Scientist: The target is a DUF7736 domain-containing protein from Alphaproteobacteria, and the binder is an antibody Fv.
Target sequence: MDRLTTEQAAIIGAFTGIACGPFSDIHKLAEQRLGRPIWTHEFAIEGVIVQLREAVREDFLAICATPAPEGDGA
Starting design, heavy then light chain: VH: EVKLEESGGGLVQPGGSMKLSCVASGFTSGSYLMNWVRQSPEKGLEWVAEILRFFQVLVTYYAESVKGRFTISSDKSKRSVYLQMNNLRAEDTGIYFCSLVVNLDFYWGQGTLVTVSS VL: QAVVTQESALTTSPGETVTLTCRSSTGAVREGNGANWVQEKPDHLFTGLIGGTSNRLPGVPARFSGSLIGDKAALTITGAQTDDEAIYFCALRYEDYWVFGGGTKLTVL

In silico complex, binder last:
Amino acid sequence: MDRLTTEQAAIIGAFTGIACGPFSDIHKLAEQRLGRPIWTHEFAIEGVIVQLREAVREDFLAICATPAPEGDGA
Amino acid sequence: EVKLEESGGGLVQPGGSMKLSCVASGFTSGSYLMNWVRQSPEKGLEWVAEILRFFQVLVTYYAESVKGRFTISSDKSKRSVYLQMNNLRAEDTGIYFCSLVVNLDFYWGQGTLVTVSS
Amino acid sequence: QAVVTQESALTTSPGETVTLTCRSSTGAVREGNGANWVQEKPDHLFTGLIGGTSNRLPGVPARFSGSLIGDKAALTITGAQTDDEAIYFCALRYEDYWVFGGGTKLTVL
């Protein structure tokens, strides 16, 4: 089974909270997407968690399985 | 109503080991910080260690004075944290408080006394 | 590393307004330092008052307020009461650690 990329793991961690990689990658992603320094304790603030989830939502939704080759769905 | 209960303190000889426990209840957030803070007459309040739980993701931080000797951890229940203290020194003597930070709220336990003495 | 400095002692009277300050050795205290204020009463009873610079914790009386004043974090008690006599600590967050100040002993006479 293929491993997630570092970026994919960080996106999954930020959006869902599932542990797929180190916190430091989630932290870096959060700073990039919120456009400011984010300190560790801010990850325990509900408003910041909501902002982070919204900031990475499109990235998370873009993590998809490769579609199967076109075929009859019947 | 958040409640914190520390336990595990006592008397220990230099070079010895001890494990402190903290049980937290009365909150539902999946993201929070747990800290150990100690108080002594010589140094006042000194932050010791921290674990951030960001849902399933954990990260730990330590004061320089305890790195390599102390380990903060939590169990699968996500409601208990521990401080394993090894190679204890006289200067580790103090009252150890568990603290919880969730959504800007900083809660404190009542403390457990650790005495490192011959 | 960083040092956090508080007044060692302050004296006030019932009904007066008193302000305690919290200074960082690294420069101006900012919102990112998440200033926390905690009250210590005998025997070693700690009660959180203010988090995130100005956020009053549940159950904390409205006479306690937190702010940034100049380069410092501040705890203001508006209309001090005799049972506010206590030691008050501030804590400042740096990237991955906390530093506590030495505490201010507040006397209310």
Every structure here is a computed model, and every verdict on binding is a prediction drawn from the modelled interface, not a measurement.

Scientist: Step 1 makes three mutations, H:Y32H, H:L52H and H:F54L, numbering each chain sequentially and leaving target residues without a prefix. H:Y32 only grazes A44, H:L52 packs against F23, T40 and F43, and H:F54 sits on F43. How does the trio fare against the starting design?

Colleague: It comes out far behind in the prediction, so the start remains the running best. H:H52 keeps only a light touch on T40, and H:H32 holds nothing steadily. H:L54 does reach T40, F43 and A44. Polar histidine is probably a poor stand-in for leucine beside F23 and F43, though three mutations made together can't be told apart.

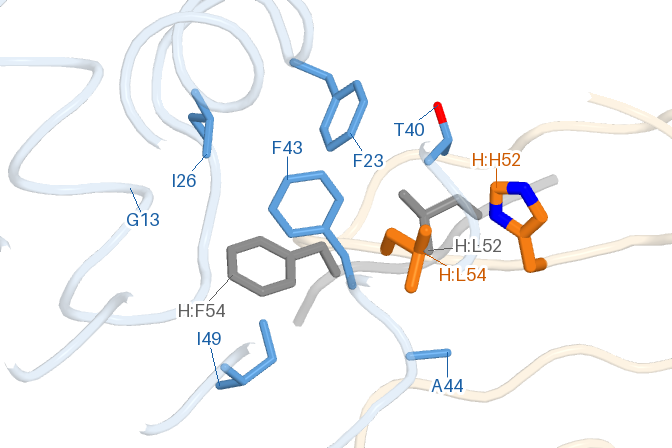
H:F54L and H:L52H near F23, T40, F43 and A44, with the old side chains in gray, the new ones in orange and the target's residues in blue. In every panel, a dashed line is a polar contact in that particular model; some don't hold up in repeat predictions, and the text doesn't count them.

Scientist: Step 2 pairs H:Y32L with L:Y94R. The heavy-chain tyrosine grazes A44, and the light-chain one brushes W39. What happens?

Colleague: The pair comes out far behind, and the running best is unchanged. The model finds no placement it can trust, so there are no new contacts to read and nothing to show which mutation does the harm.

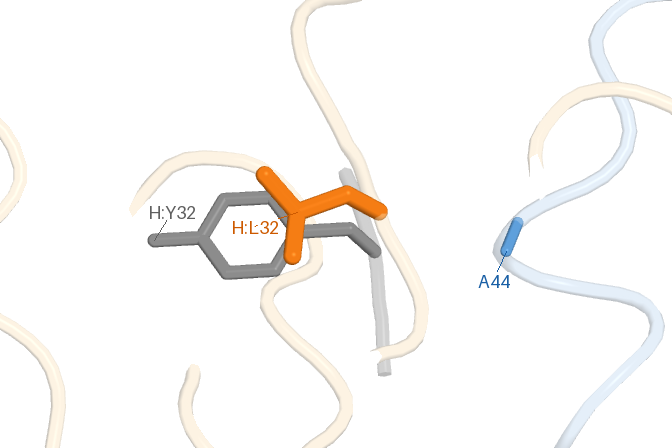
H:Y32L beside the target's A44.

Scientist: Step 3 is a single mutation, H:Q56P. That glutamine shares a backbone-to-backbone hydrogen bond with G17, packs on I18, and uses its side chain to bond to the backbone of A19. Can proline take over?

Colleague: Not according to the prediction, where it comes out far behind and is dropped. No reliable placement emerges. A likely reason is that proline lacks glutamine's polar side chain, so it can't replace the bond to A19.

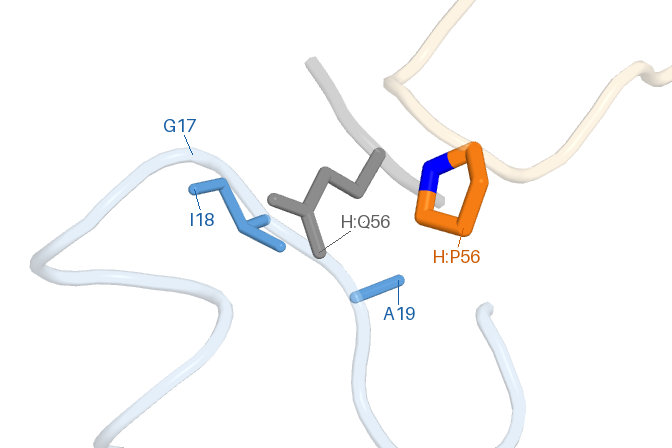
H:Q56P beside G17, I18 and A19 of the target.

Scientist: Step 4 combines H:V57I, H:N103D and L:E95R. H:V57 packs on A19, F23 and I26. H:N103 pairs with A44 backbone to backbone, and its side chain bonds to the backbone of E46. L:E95 merely grazes W39 and T40. Where does this land?

Colleague: Ahead in the prediction, and all three mutations join the running best. H:I57 now packs on G17, I18, A19 and F23. H:D103 keeps both hydrogen bonds, although its negative charge lies close to that of E46. L:R95 forms a salt bridge with E31, packs on H27 and hydrogen-bonds to T40 through its own backbone. The opposite charges of L:R95 and E31 plausibly help, but the gain belongs to the set.

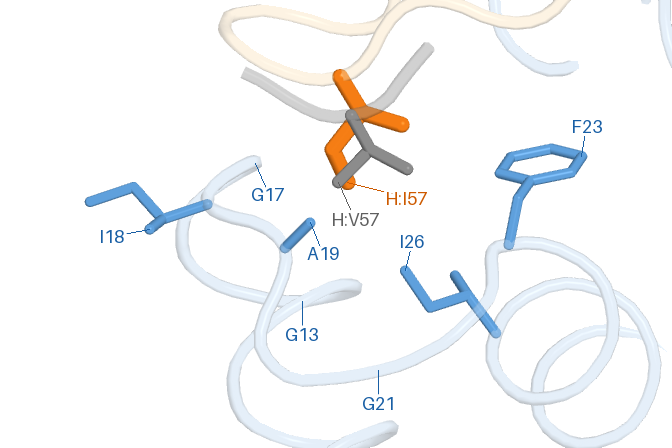
H:V57I near G17, I18, A19, F23 and I26 of the target.

Scientist: Step 5 tries H:S31Y with H:D103N. The serine's side chain bonds to the backbone of F43. The aspartate has the A44 and E46 bonds just described, with the like charge nearby. Does the pair improve on the running best?

Colleague: It draws level, so the running best stands. H:Y31 packs on A44, E46 and I49 but gives up the bond to F43. H:N103 still bonds to the backbone of E46, yet loses its link to A44. New contacts and lost bonds may roughly cancel.

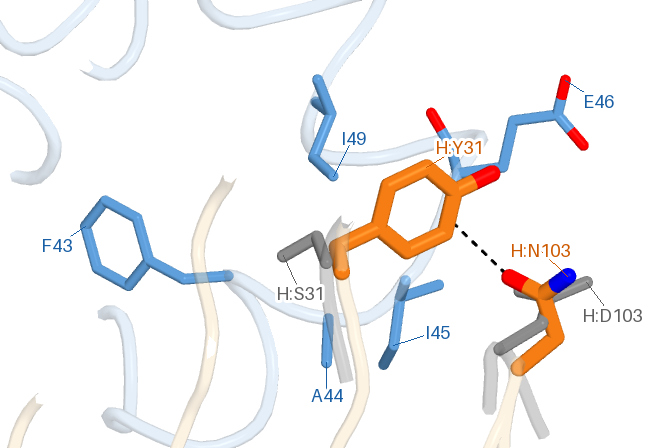
H:S31Y and H:D103N near F43, A44, E46 and I49 of the target.

Scientist: Step 6 moves to the light chain with L:G34H and L:Y94F. The glycine grazes H41, while the tyrosine packs on W39. What do they do?

Colleague: Again there is no real difference from the running best, which is kept. L:H34 hydrogen-bonds to H41 and packs on it and on I45, and L:F94 stays on W39. Meanwhile L:R93 lets go of W39, L:R95 of H27 and L:W98 of H41. The larger side chain at 34 perhaps gains its contacts at its neighbors' expense.

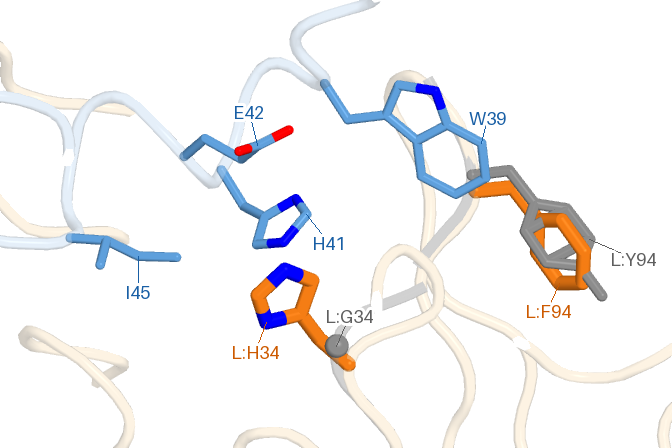
L:G34H and L:Y94F near W39, H41 and I45 of the target.

Scientist: Step 7 has H:S31Y, H:I57T and L:G32R. H:S31 bonds to the backbone of F43, H:I57 packs on G17, I18, A19 and F23, and L:G32 grazes W39 and H41. Is that a better mix?

Colleague: The prediction calls it about even, so nothing is carried forward. H:Y31 again packs on A44, E46 and I49. H:T57 bonds to the backbones of G17 and A19 but packs only on A19. L:R32 packs on W39 and bonds to the backbone of P37, yet it sits close to R36, a like charge that may offset some of the benefit.

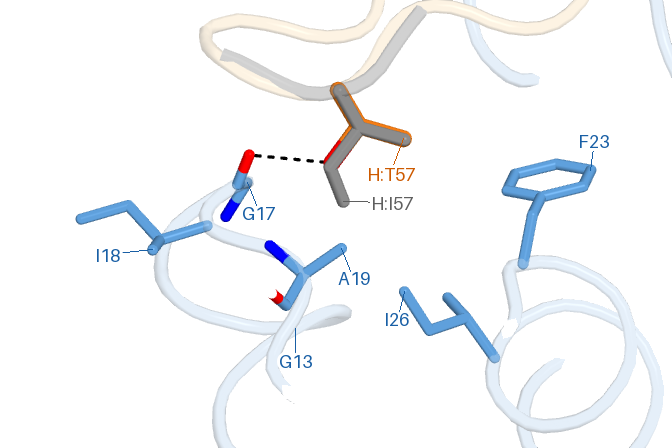
H:I57T near G17, I18, A19 and F23 of the target.

Scientist: Step 8 is H:L52S alone. In the running best, that leucine packs on F23 and F43. What does serine do there?

Colleague: It comes out far behind and is discarded, with no dependable placement in the model. Serine is small and polar, so it probably can't supply the greasy bulk that leucine sets against two phenylalanines.

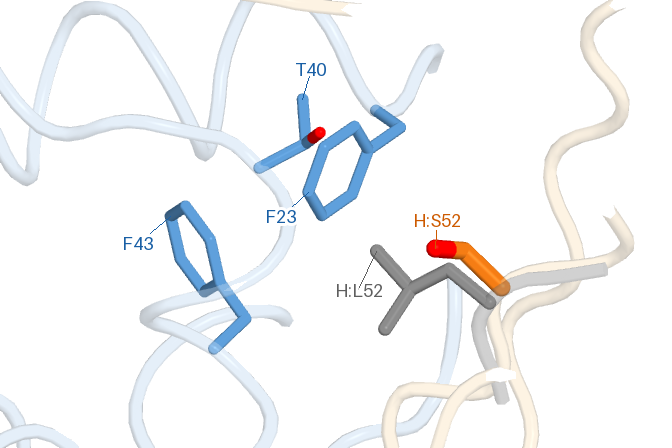
H:L52S near F23, T40 and F43 of the target.

Scientist: Step 9 stays at that position with H:L52F, again replacing the leucine on F23 and F43. Does an aromatic ring suit it?

Colleague: This one comes out behind, though not by the wide margin of serine, and leucine stays. H:F52 touches F23, T40 and F43, more than leucine does. Elsewhere, H:F54 leaves G17, L:R93 loses its hydrogen bond to T40, and L:R95 leaves H27. The ring's extra size may disturb its surroundings.

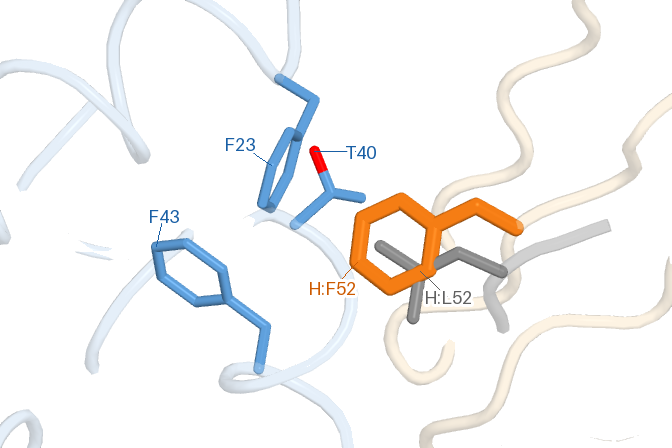
H:L52F near F23, T40 and F43 of the target.

Scientist: Step 10 is L:Y94W, where the tyrosine packs on W39. Does a larger aromatic do more?

Colleague: It falls behind in the prediction, so tyrosine remains. L:W94 still packs on W39. H:Y61 gains a hydrogen bond to T40 while L:R93 loses one, and those contacts don't really explain the drop.

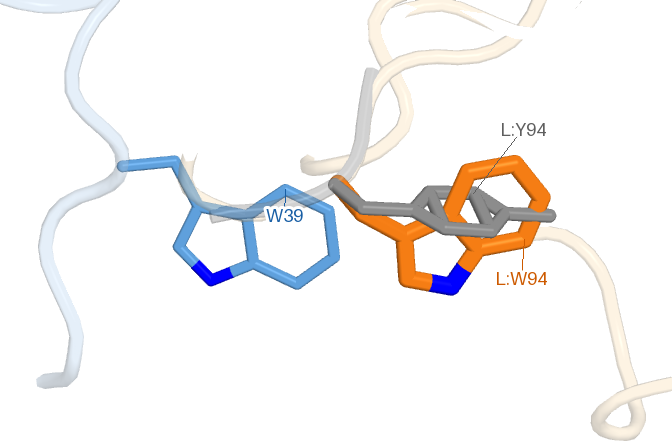
L:Y94W beside the target's W39.

Scientist: Step 11 joins H:I57D to L:D96N. The isoleucine packs on G17, I18, A19 and F23, and the light-chain aspartate just grazes T40. What is the verdict?

Colleague: Far behind, and neither mutation is kept. The model gives no trustworthy placement. A charged aspartate is likely a bad match for the greasy surface around I18 and F23, although L:D96N came along too.

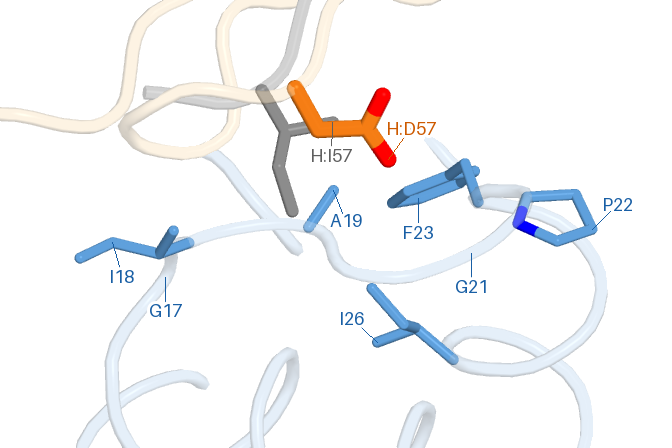
H:I57D near G17, I18, A19, F23 and I26 of the target.

Scientist: Step 12 is L:N33Q on its own. The asparagine packs on W39. Does a longer version of the same chemistry matter?

Colleague: It comes out ahead, and glutamine enters the running best. L:Q33 packs on W39 as asparagine did. Around it, L:R30 moves onto W39 and L:Y94 slips back to a light touch. The contacts offer no clear reason for the gain.

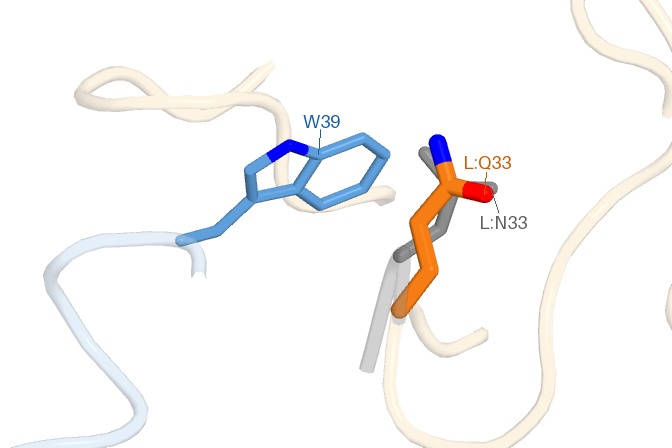
L:N33Q beside the target's W39.

Scientist: Step 13 pairs H:V59L with L:Y94N. The valine packs on F23, and the tyrosine now only brushes W39. Any change?

Colleague: The two designs are level, so the running best stays. H:L59 still packs on F23, and L:N94 still brushes W39. H:L33 loses A44, and H:L52 loses both F23 and F43. Leucine's added bulk at 59 wins no new partner, which may be why it brings no advantage.

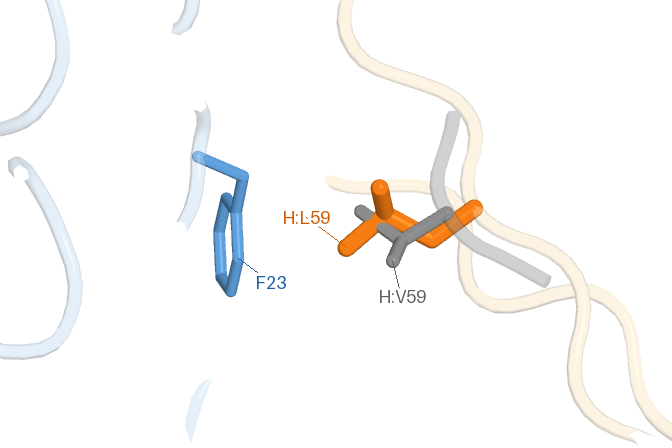
H:V59L beside the target's F23.

Scientist: Step 14 is H:L33Y with L:Y94F. H:L33 packs on H41 and A44, and L:Y94 has its light touch on W39. How do they do?

Colleague: They come out behind and are set aside. H:Y33 packs on the same two residues, and L:F94 brushes W39 as before. The losses are nearby: H:L52 leaves F23 and L:R95 leaves W39. Tyrosine's greater size at 33 might be responsible, but the pair leaves that open.

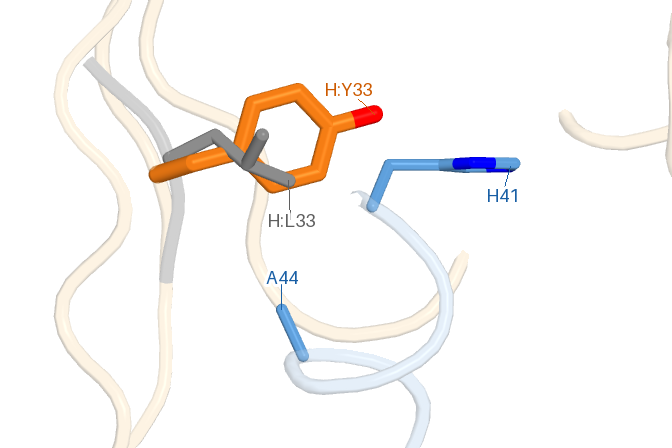
H:L33Y beside H41 and A44 of the target.

Scientist: Step 15 changes three residues: H:D103E, L:R95Y and L:D96L. H:D103 bonds to A44 and E46, L:R95 has its salt bridge to E31 plus contacts with H27, W39 and T40, and L:D96 grazes T40. What comes of it?

Colleague: The trio comes out behind, and the running best holds. H:E103 packs on I45 and E46 and keeps its bond to the E46 backbone, but loses the one to A44. L:Y95 retains H27, W39 and T40, while L:L96 packs on T40. Uncharged tyrosine can't form the salt bridge with E31, a plausible part of the cost.

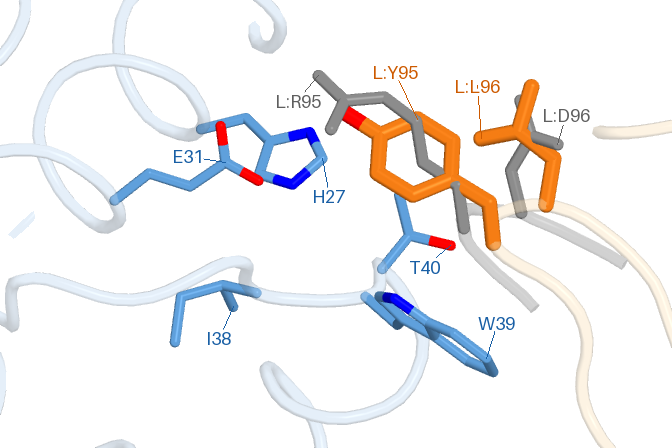
L:R95Y and L:D96L near H27, E31, W39 and T40 of the target.

Scientist: Step 16 is L:G32Q with L:Q33N, the second restoring the starting asparagine. L:G32 hydrogen-bonds to H41 through its backbone, and L:Q33 packs on W39. Where does this pair come out?

Colleague: Ahead in the prediction, so both become part of the running best. L:Q32 keeps the backbone bond to H41, and its side chain adds bonds to E42 and the backbone of P37 while packing on W39. L:N33 also packs on W39. Glutamine's polar side chain, absent in glycine, probably accounts for the added bonds, though the two mutations were not separated.

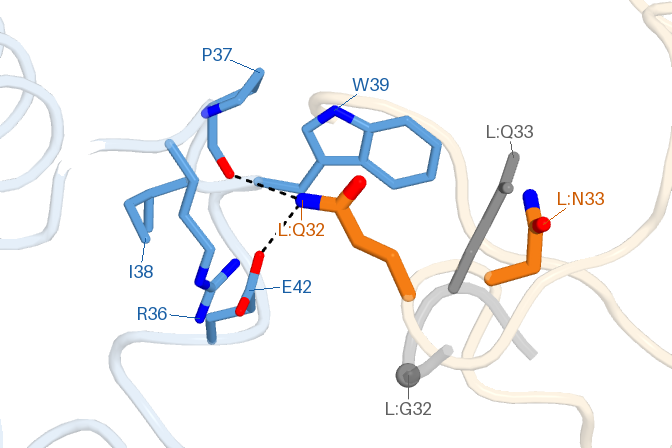
L:G32Q and L:Q33N near P37, W39 and E42 of the target.

Scientist: Which design is best overall, and how does it compare with the start?

Colleague: The design from step 16 is the overall best, and it comes out far ahead of the start in the prediction. It differs by four mutations: H:V57I, H:N103D, L:G32Q and L:E95R.
Final design, heavy then light chain: VH: EVKLEESGGGLVQPGGSMKLSCVASGFTSGSYLMNWVRQSPEKGLEWVAEILRFFQILVTYYAESVKGRFTISSDKSKRSVYLQMNNLRAEDTGIYFCSLVVDLDFYWGQGTLVTVSS VL: QAVVTQESALTTSPGETVTLTCRSSTGAVREQNGANWVQEKPDHLFTGLIGGTSNRLPGVPARFSGSLIGDKAALTITGAQTDDEAIYFCALRYRDYWVFGGGTKLTVL

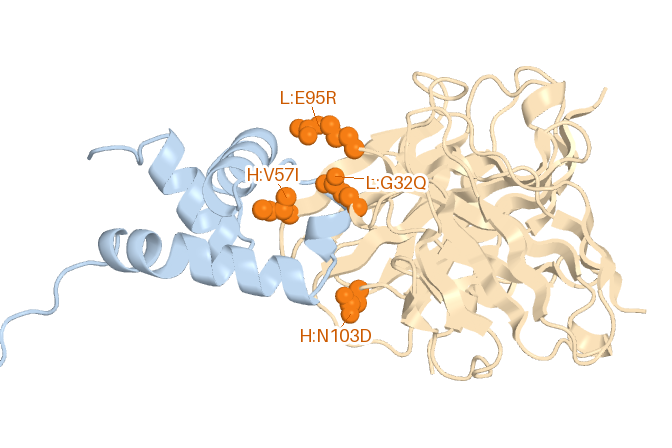
The whole final complex, with the target in pale blue, the binder in pale orange and the side chains that differ from the start as orange spheres.

Scientist: So what does this target want from a binder?

Colleague: The predictions favor a greasy heavy-chain patch over F23 and F43. Leucine at H:52 is the clearest case, since serine alone falls far behind and phenylalanine alone falls behind. At H:57, isoleucine belongs to a winning set, threonine to a level one, and aspartate to a pair that fails badly, so avoid charge there. Valine suffices at H:59.

H:Q56 should stay, because proline alone is heavily penalized. At H:103, aspartate and asparagine both bond to the backbone of E46, while glutamate appears only in a losing trio. H:31 accepts serine or tyrosine without a clear preference.

On the light chain, the predictions favor a positive charge at L:95 to meet E31, and a neutral polar glutamine at L:32 near P37, W39 and E42. Arginine at L:32 lies close to R36 and was only level, in a mixed set. Asparagine and glutamine both pack on W39 from L:33. Tryptophan at L:94 is best avoided.

Some doubts remain. Both sets that change H:Y32 do very badly, and tyrosine at H:33 appears in a losing pair, but neither position was tested alone.